# Redesigning a nanobody against a DUF1491 domain-containing protein

The target is a DUF1491 domain-containing protein from Hyphomonadaceae.

Target sequence: MPTQIWVEALIRRAQLAGAAGFVVHAGDAARGDVVIKVADLSGGARVYVPRTGMDGCRRFAALDAQGVGPDEASADDYFNRARQRDADVWLVEIEDPQGRHFLTEPVEP

Starting nanobody, numbered sequentially from its first residue: QVQLVETGGGLVQPGGSLRLSCAASGFTFSDGYSGWARQVPGKGLEWVSYITYDGTTFYQDSVKGRFTISRDNAKSTVYLQMNSLKPEDTAVYYCATSQFQGPRERLSASWGQGTQVTVSS

In silico complex, binder last:
């Protein structure tokens, strides 16, 4: 699945649930990697990145243990570094007071 | 301004067929995709099928061999033929169209209002 097609469904899924979604940086439409920030609109945020699960299927992991979040400033700093390192990366922001990420893939604990 | 109108939803028995249509205005197939996503109760939105500008198709594994996507570029219309319908196909089906973007900061997808498909005995 081209990355843009996947990103557009994520954002729509958030919108249908009453959250907001935005493309902060559009990467390569076909093969760009993705980084997802979920902002709670109260100064908190979490960042999710893709991982390959033990079954070879894509999963996501929160970067909490790596010091990214819980404050939005640290999440924004990660976004800026990711953009500088990979011009093809997609940076997507979800805004939801409940902190929902709307990912359909498994999220690692 | 892109506008999408879905038609062809309804109630059908298991094993039945439906054909969904999505008429687009303000959109031209030159470098993008059109497709169908469904909102499954309790799960959220998932892609069912899409067709890219070059005619490449995608099908979710659960619908392969049962569903067929097609388009009529002259009518700016995308179709989803749904055969051998199962209760798990019950969902609101949304049409979407988009242009593929380079590295830019703009959203491009347009979505229809949705059409209900219910598969029940």
């Amino acid at each position: 699945m081209p990355t843009q097609i996947w990103v557009e469904a994520l954002i729509r899924r958030a919108q249908l649930a009453g959250a907001a979604g935005f493309v902060v940086h559009a990467g390569d439409a076909a093969r760009g990697d993705v980084v997802i920030k979920v902002a709670d609109l109260s100064g908190g945020a979490r960042v999710y990145v893709p991982r390959t699960g033990m079954d070879g299927c894509r999963r996501f992991a929160a970067l909490d243990a790596q010091g990214v979040g819980p404050d939005e400033a640290s999440a924004d700093d990660y976004f800026n570094r990711a953009r500088q390192r990979d011009a093809d990366v997609w940076l997507v922001e979800i805004e939801d007071p409940q902190g929902r990420h709307f990912l359909t893939e498994p999220v690692e604990p | 301004q892109v506008q999408l109108v879905e038609t062809g939803g309804g109630l059908v028995q298991p094993g039945g067929s439906l054909r969904l249509s999505c008429a687009a205005s303000g959109f031209t197939f030159s470098d993008g995709y059109s497709g169908w996503a469904r909102q499954v109760p309790g799960k959220g939105l998932e892609w069912v099928s899409y067709i890219t500008y070059d005619g490449t198709t995608f099908y979710q594994d659960s619908v392969k061999g049962r569903f067929t996507i097609s388009r009529d570029n002259a009518k700016s219309t995308v179709y989803l033929q749904m055969n051998s319908l199962k209760p798990e196909d019950t969902a609101v089906y949304y049409c979407a169209t988009s242009q593929f973007q380079g590295p830019r900061e703009r959203l491009s997808a347009s979505w229809g209002q949705g059409t209900q498909v219910t598969v029940s005995s």

Everything below is computed rather than measured: a model predicts both the structures and how well each design binds.

## S108R

This substitution sits late in CDR3, the nanobody's longest loop, and swaps a small polar serine for a long, positively charged arginine. Against the parent sequence, S108R is predicted to leave a better binder.

The contacts say little about why. S108 only grazes the target's E8, and R108 does no more than that. A plausible inference is that a positive charge is simply welcome near the negative charge of E8, even without a firm contact. S108R is carried forward into the parent sequence.

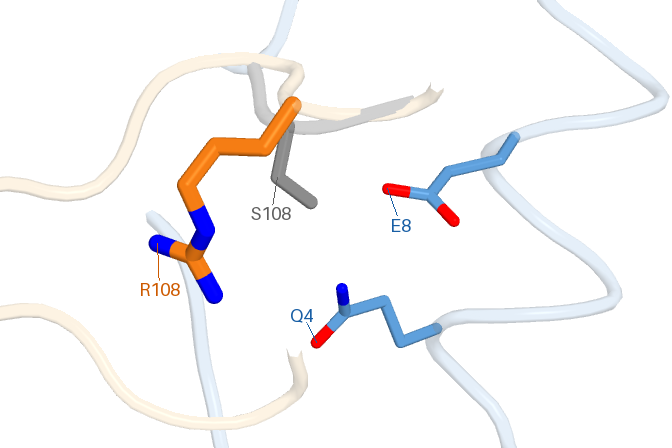
Close-up of S108R, with the target's Q4 and E8 in blue, the old side chain in gray and the new one in orange. Here and below, any dashes link polar atoms that lie close in one sampled model; the text goes by what most predictions agree on, which may be fewer bonds.

## Y50F + E105G

Y50 lies in CDR2, and the first substitution removes only its hydroxyl. E105 is in CDR3, where glycine takes away a charged side chain. As a result of Y50F + E105G, predicted affinity toward the target is lost, and by a large margin.

In the parent, Y50 packs against the target's M1, P2 and I5, a greasy patch where its first residues lead into a helix. E105 has no steady contact. With both changes, the model no longer settles on a trustworthy placement. Phenylalanine could in principle pack on the same patch, so the contacts don't explain the size of the drop, and the pair can't be separated. The parent sequence stays as it was.

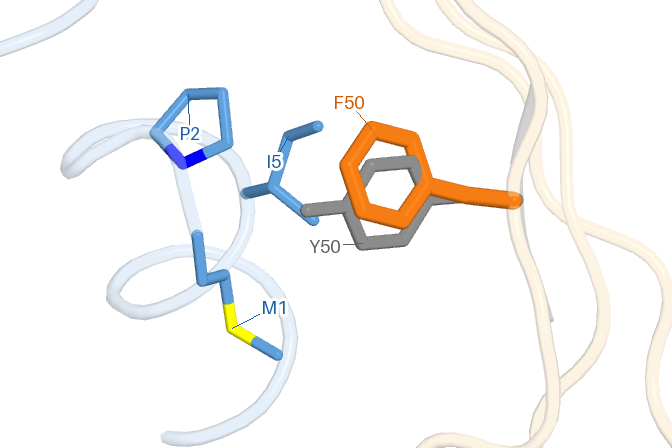
Close-up of Y50F laid onto the earlier design's pose, beside the target's M1, P2 and I5.

## Y50R + L107F

Here the CDR2 tyrosine becomes a charged arginine, while L107 in CDR3 becomes a larger, aromatic phenylalanine. Re: Y50R + L107F on this binder, the prediction is that it binds the target far more loosely.

Y50 again gives up its packing on the target's M1, P2 and I5. L107, which in the parent rests on the target's E8 and I11, changes shape at the same time. Neither new residue appears in a reliable pose. Placing a positive charge against a mostly nonpolar patch is a likely part of the problem, but L107F may share the blame. Neither change is kept.

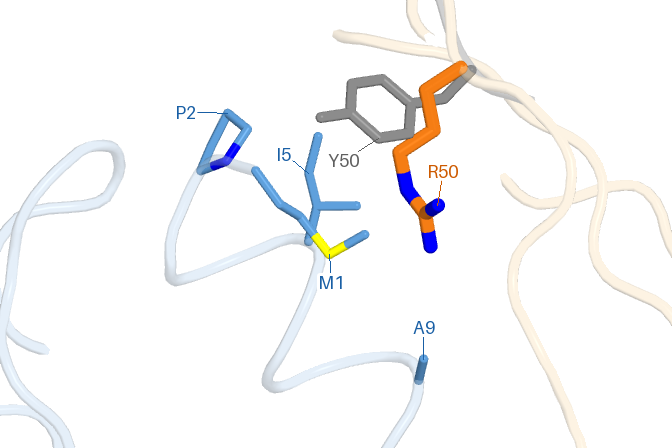
Close-up of Y50R laid onto the earlier design's pose, near the target's M1, P2, I5 and A9.

## A109I

A109 is a small residue at the end of CDR3, and isoleucine makes it considerably bulkier. Standing of A109I against the parent sequence: it is predicted to underperform by a wide margin.

In the parent, A109 packs against the target's E8, and its backbone hydrogen-bonds to that same residue. With isoleucine, the model finds no dependable arrangement. Since this is a single substitution, the loss belongs to position 109 alone, and the likeliest reading is that the extra bulk isn't accommodated there. The alanine stays.

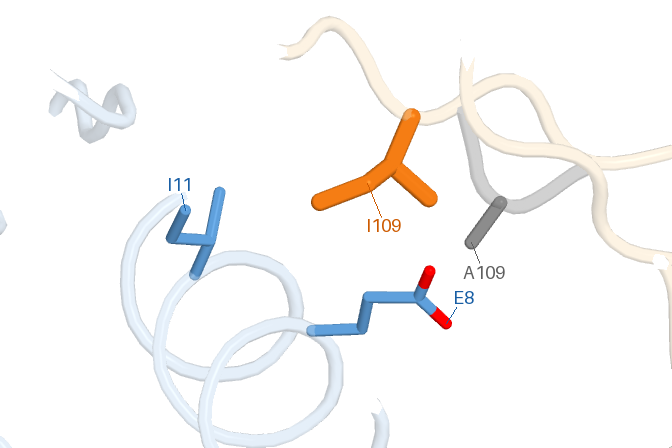
Close-up of A109I, with the target's E8 and I11.

## L107I

This one exchanges two greasy side chains of equal size but different branching, in CDR3. Predicted binding to the target under L107I is preserved, with no meaningful shift either way.

The contacts do move: L107 rests on the target's E8 and I11, while I107 leans on the target's Q4 instead. One modest nonpolar contact seems to stand in for another. With nothing gained, the parent sequence keeps its leucine.

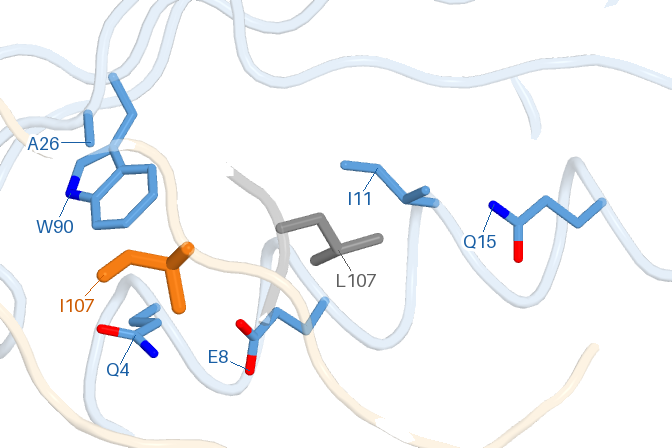
Close-up of L107I, among the target's Q4, E8, I11, Q15, A26 and W90.

## Y33T

Y33 is in CDR1, and threonine keeps a hydroxyl but loses the aromatic ring. Against the parent sequence, Y33T is predicted to leave a much poorer binder.

Y33 does two jobs in the parent: it packs on the target's I5 and E8, and it hydrogen-bonds to E8. With threonine, no confident placement remains. The far smaller side chain probably can't cover the same surface. Again this is a lone substitution, so the loss points squarely at position 33, and the tyrosine is retained.

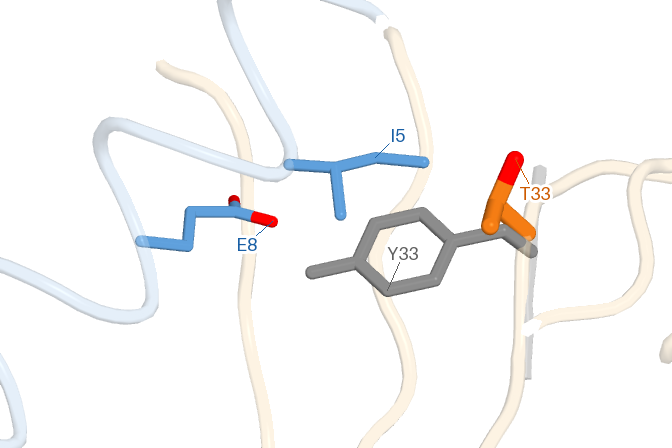
Close-up of Y33T laid onto the earlier design's pose, facing the target's I5 and E8.

## Y50D + T52S

Both residues lie in CDR2: a tyrosine becomes a negatively charged aspartate, and a threonine becomes the slightly smaller serine. As a result of Y50D + T52S, predicted affinity toward the target is lost, again heavily.

The model places this binder differently. D50 forms a salt bridge with the target's R13, and S52 packs on the target's T104, where T52 had merely brushed I5. So new, chemically sensible contacts appear, yet Y50's packing on the target's M1, P2 and I5 is gone. The inference is that one salt bridge doesn't repay the loss of that nonpolar contact. The parent sequence is unchanged.

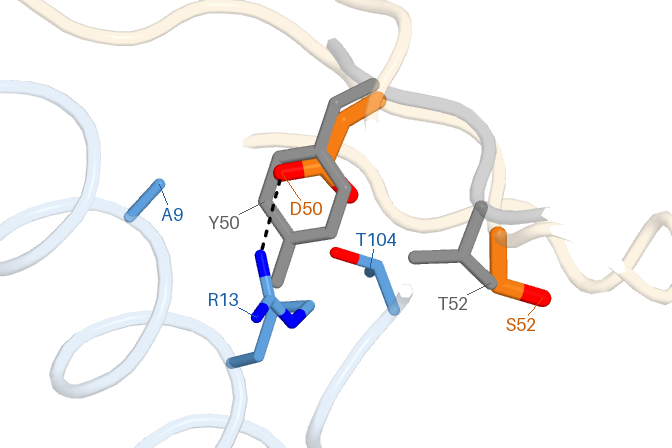
Close-up of Y50D + T52S in its new pose with the old binder laid onto it, showing the target's A9, R13 and T104.

## Y50V + L107M

Valine at position 50 stays nonpolar but is much smaller than tyrosine, and methionine at 107 is a more flexible stand-in for leucine. Re: Y50V + L107M on this binder, it is expected to bind the target far more loosely.

Neither residue ends up in a pose the model trusts, so the parent's contacts, from Y50 to M1, P2 and I5 and from L107 to E8 and I11, can't be counted on. Valine is greasy enough for the patch but probably too small to fill it. The two changes came together, though, so that remains a suggestion. Neither goes forward.

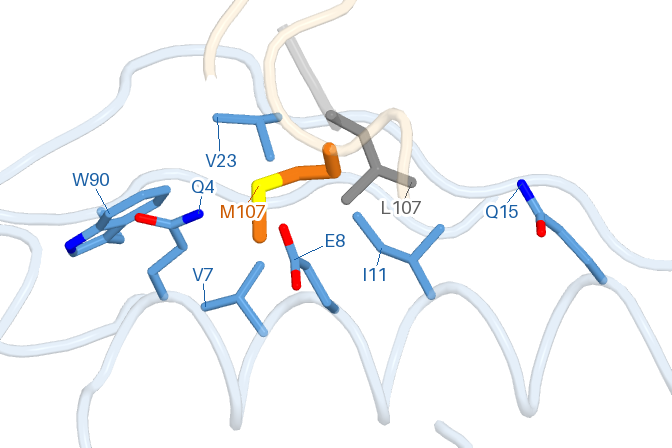
Close-up of L107M, near the target's Q4, V7, E8, I11, Q15, V23 and W90.

## F100Y + A109G

Both changes are in CDR3: F100 gains a hydroxyl, and A109 loses its only side-chain carbon. Standing of F100Y + A109G against the parent sequence: predicted to underperform it by a long way.

F100 packs on the target's Q4, I5 and A29. Y100 keeps Q4 but turns to A26 and W90, with a hydrogen bond to the backbone of A26. G109 hardly meets E8. Elsewhere, Y33 loses its hydrogen bond to E8, and Q99 loses its backbone hydrogen bond to Q4. The new polar contact apparently doesn't cover those losses, and which change causes them is unresolved. The parent sequence stands.

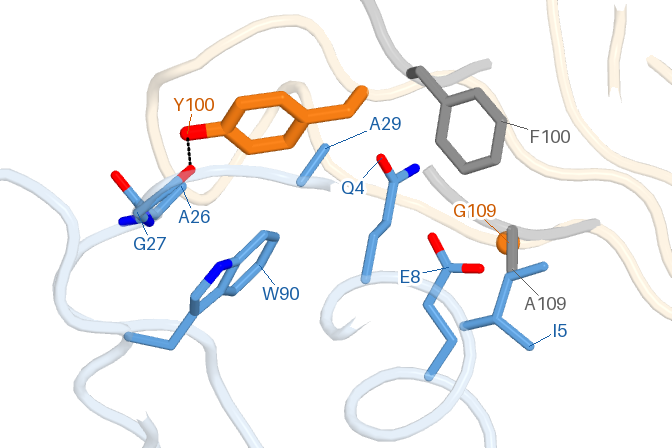
Close-up of F100Y + A109G, with the target's Q4, I5, E8, A26, G27, A29 and W90.

## Y33F + F100W

In CDR1, Y33 loses only its hydroxyl, while in CDR3, F100 grows into a larger aromatic. Predicted binding to the target under Y33F + F100W is severely impaired.

F33 still packs on the target's I5 and E8, but the hydrogen bond to E8 disappears, as phenylalanine has no hydroxyl to make it. W100 packs on A26, giving up Q4, I5 and A29. L107 picks up Q4, while the backbone hydrogen bond from Q99 to Q4 is lost. Both positions change their contacts, so the damage can't be assigned to one. Both revert.

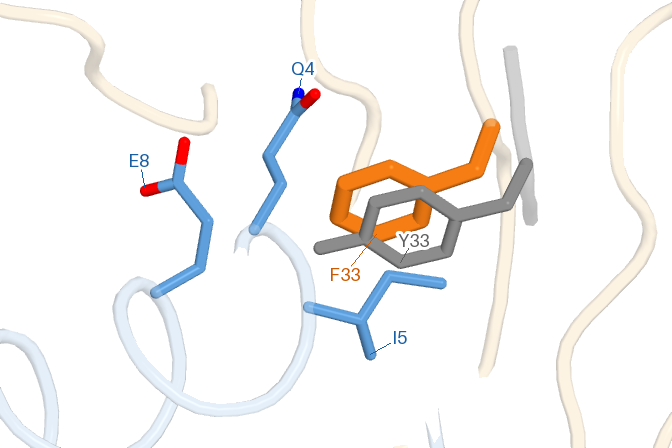
Close-up of Y33F, with the target's Q4, I5 and E8.

## Q99H + A109R

These CDR3 changes put a histidine ring at 99 and a long, positively charged side chain at 109. Against the parent sequence, Q99H + A109R is predicted to leave a much poorer binder.

Q99 reaches the target's Q4 through its backbone, and A109 meets E8 through both backbone and packing. With the pair in place, the model offers no reliable pose. Arginine might have been expected to like E8's negative charge, but its size may be the greater issue, as isoleucine also fails at 109. The parent residues remain.

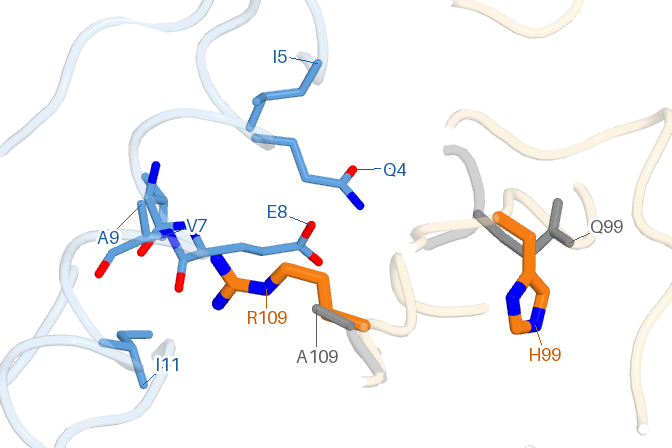
Close-up of Q99H + A109R laid onto the earlier design's pose, near the target's Q4, I5, V7, E8, A9 and I11.

## F58Y + F100W

F58 in CDR2 gains a hydroxyl, and F100 in CDR3 again becomes tryptophan. As a result of F58Y + F100W, predicted affinity toward the target is lost, plainly though not drastically.

Y58 still packs on the target's M1, as F58 does. W100 keeps Q4 and I5, adds P2 and drops A29. Contacts this similar don't account for the decline. Neither substitution is kept.

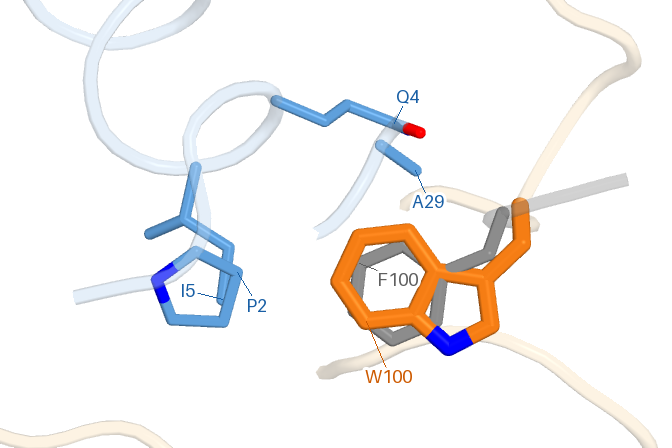
Close-up of F100W, with the target's P2, Q4, I5 and A29.

## F100H + A109R

Position 100 receives a smaller, more polar ring, and 109 receives arginine once more. Re: F100H + A109R on this binder, the model expects it to bind the target far more loosely.

No trustworthy pose survives to show what replaces F100's packing on the target's Q4, I5 and A29, or A109's contacts with E8. A more polar ring is probably a weaker partner for I5 and A29, but arginine at 109 is just as much a suspect. The parent sequence carries on unaltered.

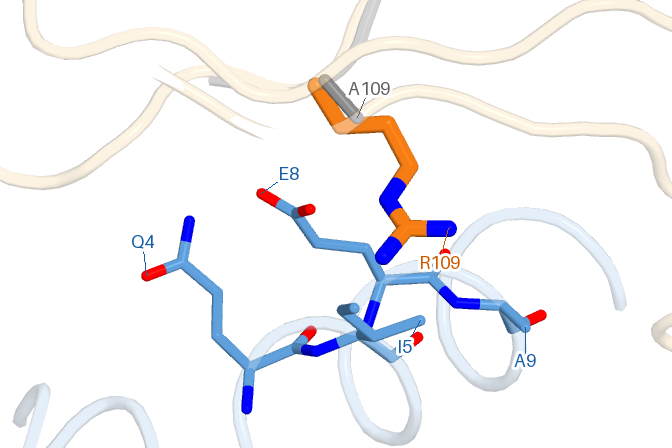
Close-up of A109R laid onto the earlier design's pose, near the target's Q4, I5, E8 and A9.

## F58W + R106Y

F58 in CDR2 becomes the larger tryptophan, and R106 in CDR3 trades its charge for an aromatic ring with a hydroxyl. Standing of F58W + R106Y against the parent sequence: it is predicted to outperform it.

W58 packs on the target's M1, just as F58 did. The visible change is at 106, where arginine had no steady contact: Y106 packs on the target's Q4, E8, V23, A26 and W90 and hydrogen-bonds to E8. An aromatic side chain with a polar tip suits such a mixed surface, though the pair shares the credit. Both substitutions join the parent sequence.

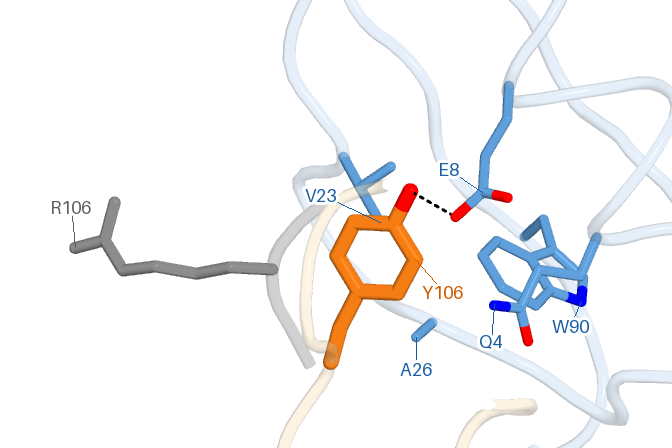
Close-up of R106Y, among the target's Q4, E8, V23, A26 and W90.

## P103D + Y106R

In CDR3, a rigid proline becomes a negatively charged aspartate, and position 106 returns to arginine. Predicted binding to the target under P103D + Y106R is preserved, roughly level with the parent.

That is surprising, because R106 gives up every contact Y106 had made, and D103 makes no steady one. Elsewhere, R104 now packs on the target's A26 and W111 on its A9, which may compensate. So Y106's many contacts may matter less than they appear to. The parent sequence keeps P103 and Y106.

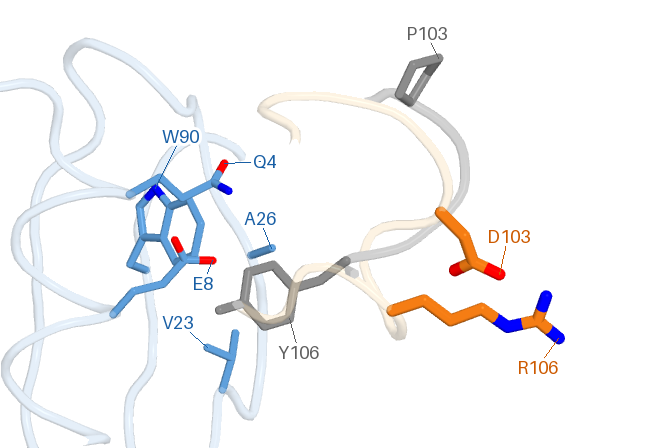
Close-up of P103D + Y106R, with the target's Q4, E8, V23, A26 and W90.

## F100T

Here F100 alone changes, from a large aromatic to a small polar threonine. Against the parent sequence, F100T is predicted to leave a poorer binder, a plain loss rather than a collapse.

F100's packing on the target's Q4, I5 and A29 shrinks to a glancing touch on Q4, and Q99's backbone hydrogen bond to Q4 goes too. Threonine is probably too small to hold that surface. The phenylalanine stays.

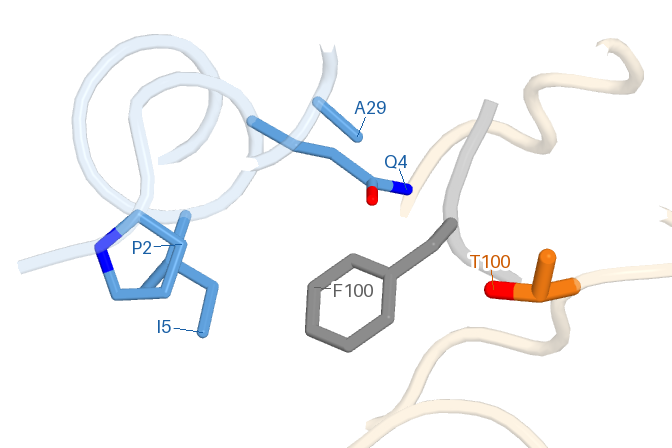
Close-up of F100T, with the target's P2, Q4, I5 and A29.

## S98N + R104N

Both CDR3 positions become asparagine: 98 gains a longer polar side chain, and 104 loses a positive charge. As a result of S98N + R104N, predicted affinity toward the target is gained.

S98 hydrogen-bonds to the target's Q4 and E8. N98 keeps the bond to E8, adds packing against it and lets Q4 go. Position 104 has no steady contact before or after. W111 gains packing on A9, while A109's backbone hydrogen bond to E8 is lost. Asparagine's greater reach may help at E8, but R104N can't be ruled out as a contributor. Both are carried forward.

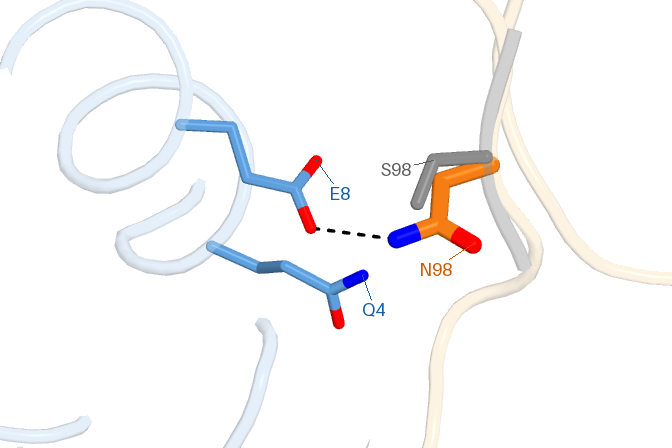
Close-up of S98N, with the target's Q4 and E8.

## N98Y + A109N

Position 98 now receives a large aromatic, and 109 a bulkier polar side chain. Re: N98Y + A109N on this binder, it is predicted to bind the target far more loosely.

N98's hydrogen bond and packing on the target's E8, and A109's packing on the same residue, give way to a pose the model doesn't trust. Two larger side chains beside E8 may be more than the site can hold, though the pair leaves their shares unknown. The parent sequence keeps N98 and A109.

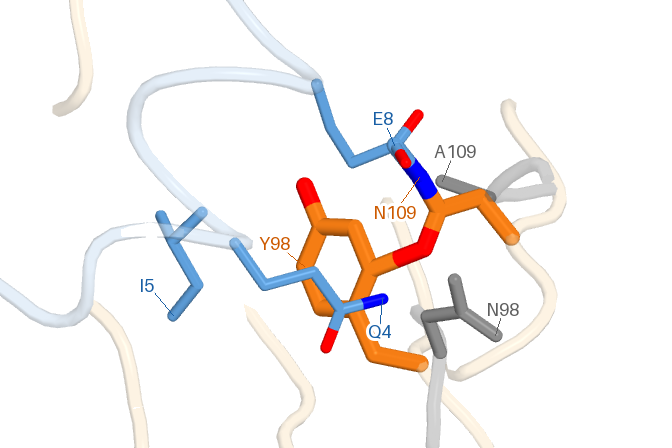
Close-up of N98Y + A109N, with the target's Q4, I5 and E8.

## The best design

The best design carries S108R, F58W, R106Y, S98N and R104N, and is predicted to bind far better than the starting nanobody.

Final sequence: QVQLVETGGGLVQPGGSLRLSCAASGFTFSDGYSGWARQVPGKGLEWVSYITYDGTTWYQDSVKGRFTISRDNAKSTVYLQMNSLKPEDTAVYYCATNQFQGPNEYLRASWGQGTQVTVSS

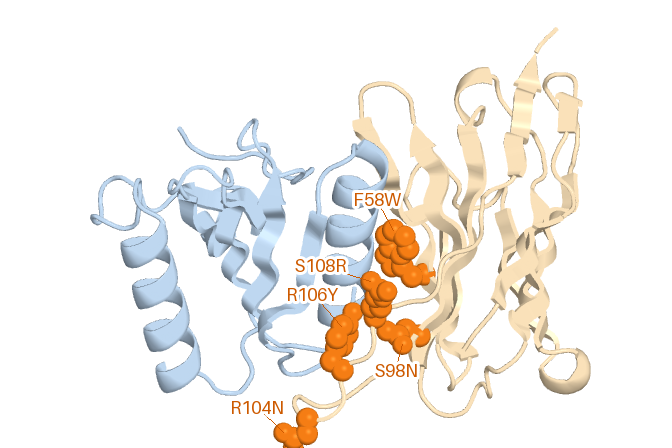
The whole final complex, with the target in pale blue, the binder in pale orange and the side chains that differ from the start as orange spheres.

## What this target wants from a binder

The predictions favor a binder that covers the target's M1, P2 and I5 with nonpolar and aromatic side chains while offering polar partners to E8.

Position 33 wants tyrosine, which packs on I5 and hydrogen-bonds to E8. Threonine alone fails badly, and phenylalanine fails alongside F100W. Position 50 also appears to want tyrosine: phenylalanine, arginine, aspartate and valine all do far worse, though each arrived with a second change. Position 100 favors phenylalanine. Threonine alone is worse, and no pairing with tyrosine, tryptophan or histidine helps.

Position 109 should stay alanine. Isoleucine alone is very damaging, and glycine, arginine and asparagine all appear in heavily weakened pairs. At 98, a modest polar side chain that reaches E8 looks best, with asparagine favored and tyrosine suspect. Arginine at 108 is the one gain here that rests on a single substitution.

Other positions are less settled. Tryptophan at 58 and tyrosine at 106 arrived together, and position 106 may tolerate arginine. Position 107 accepts leucine or isoleucine equally. The main things to avoid are charge or lost bulk at position 50, added bulk at 109, and trading broad nonpolar packing for a single new polar contact.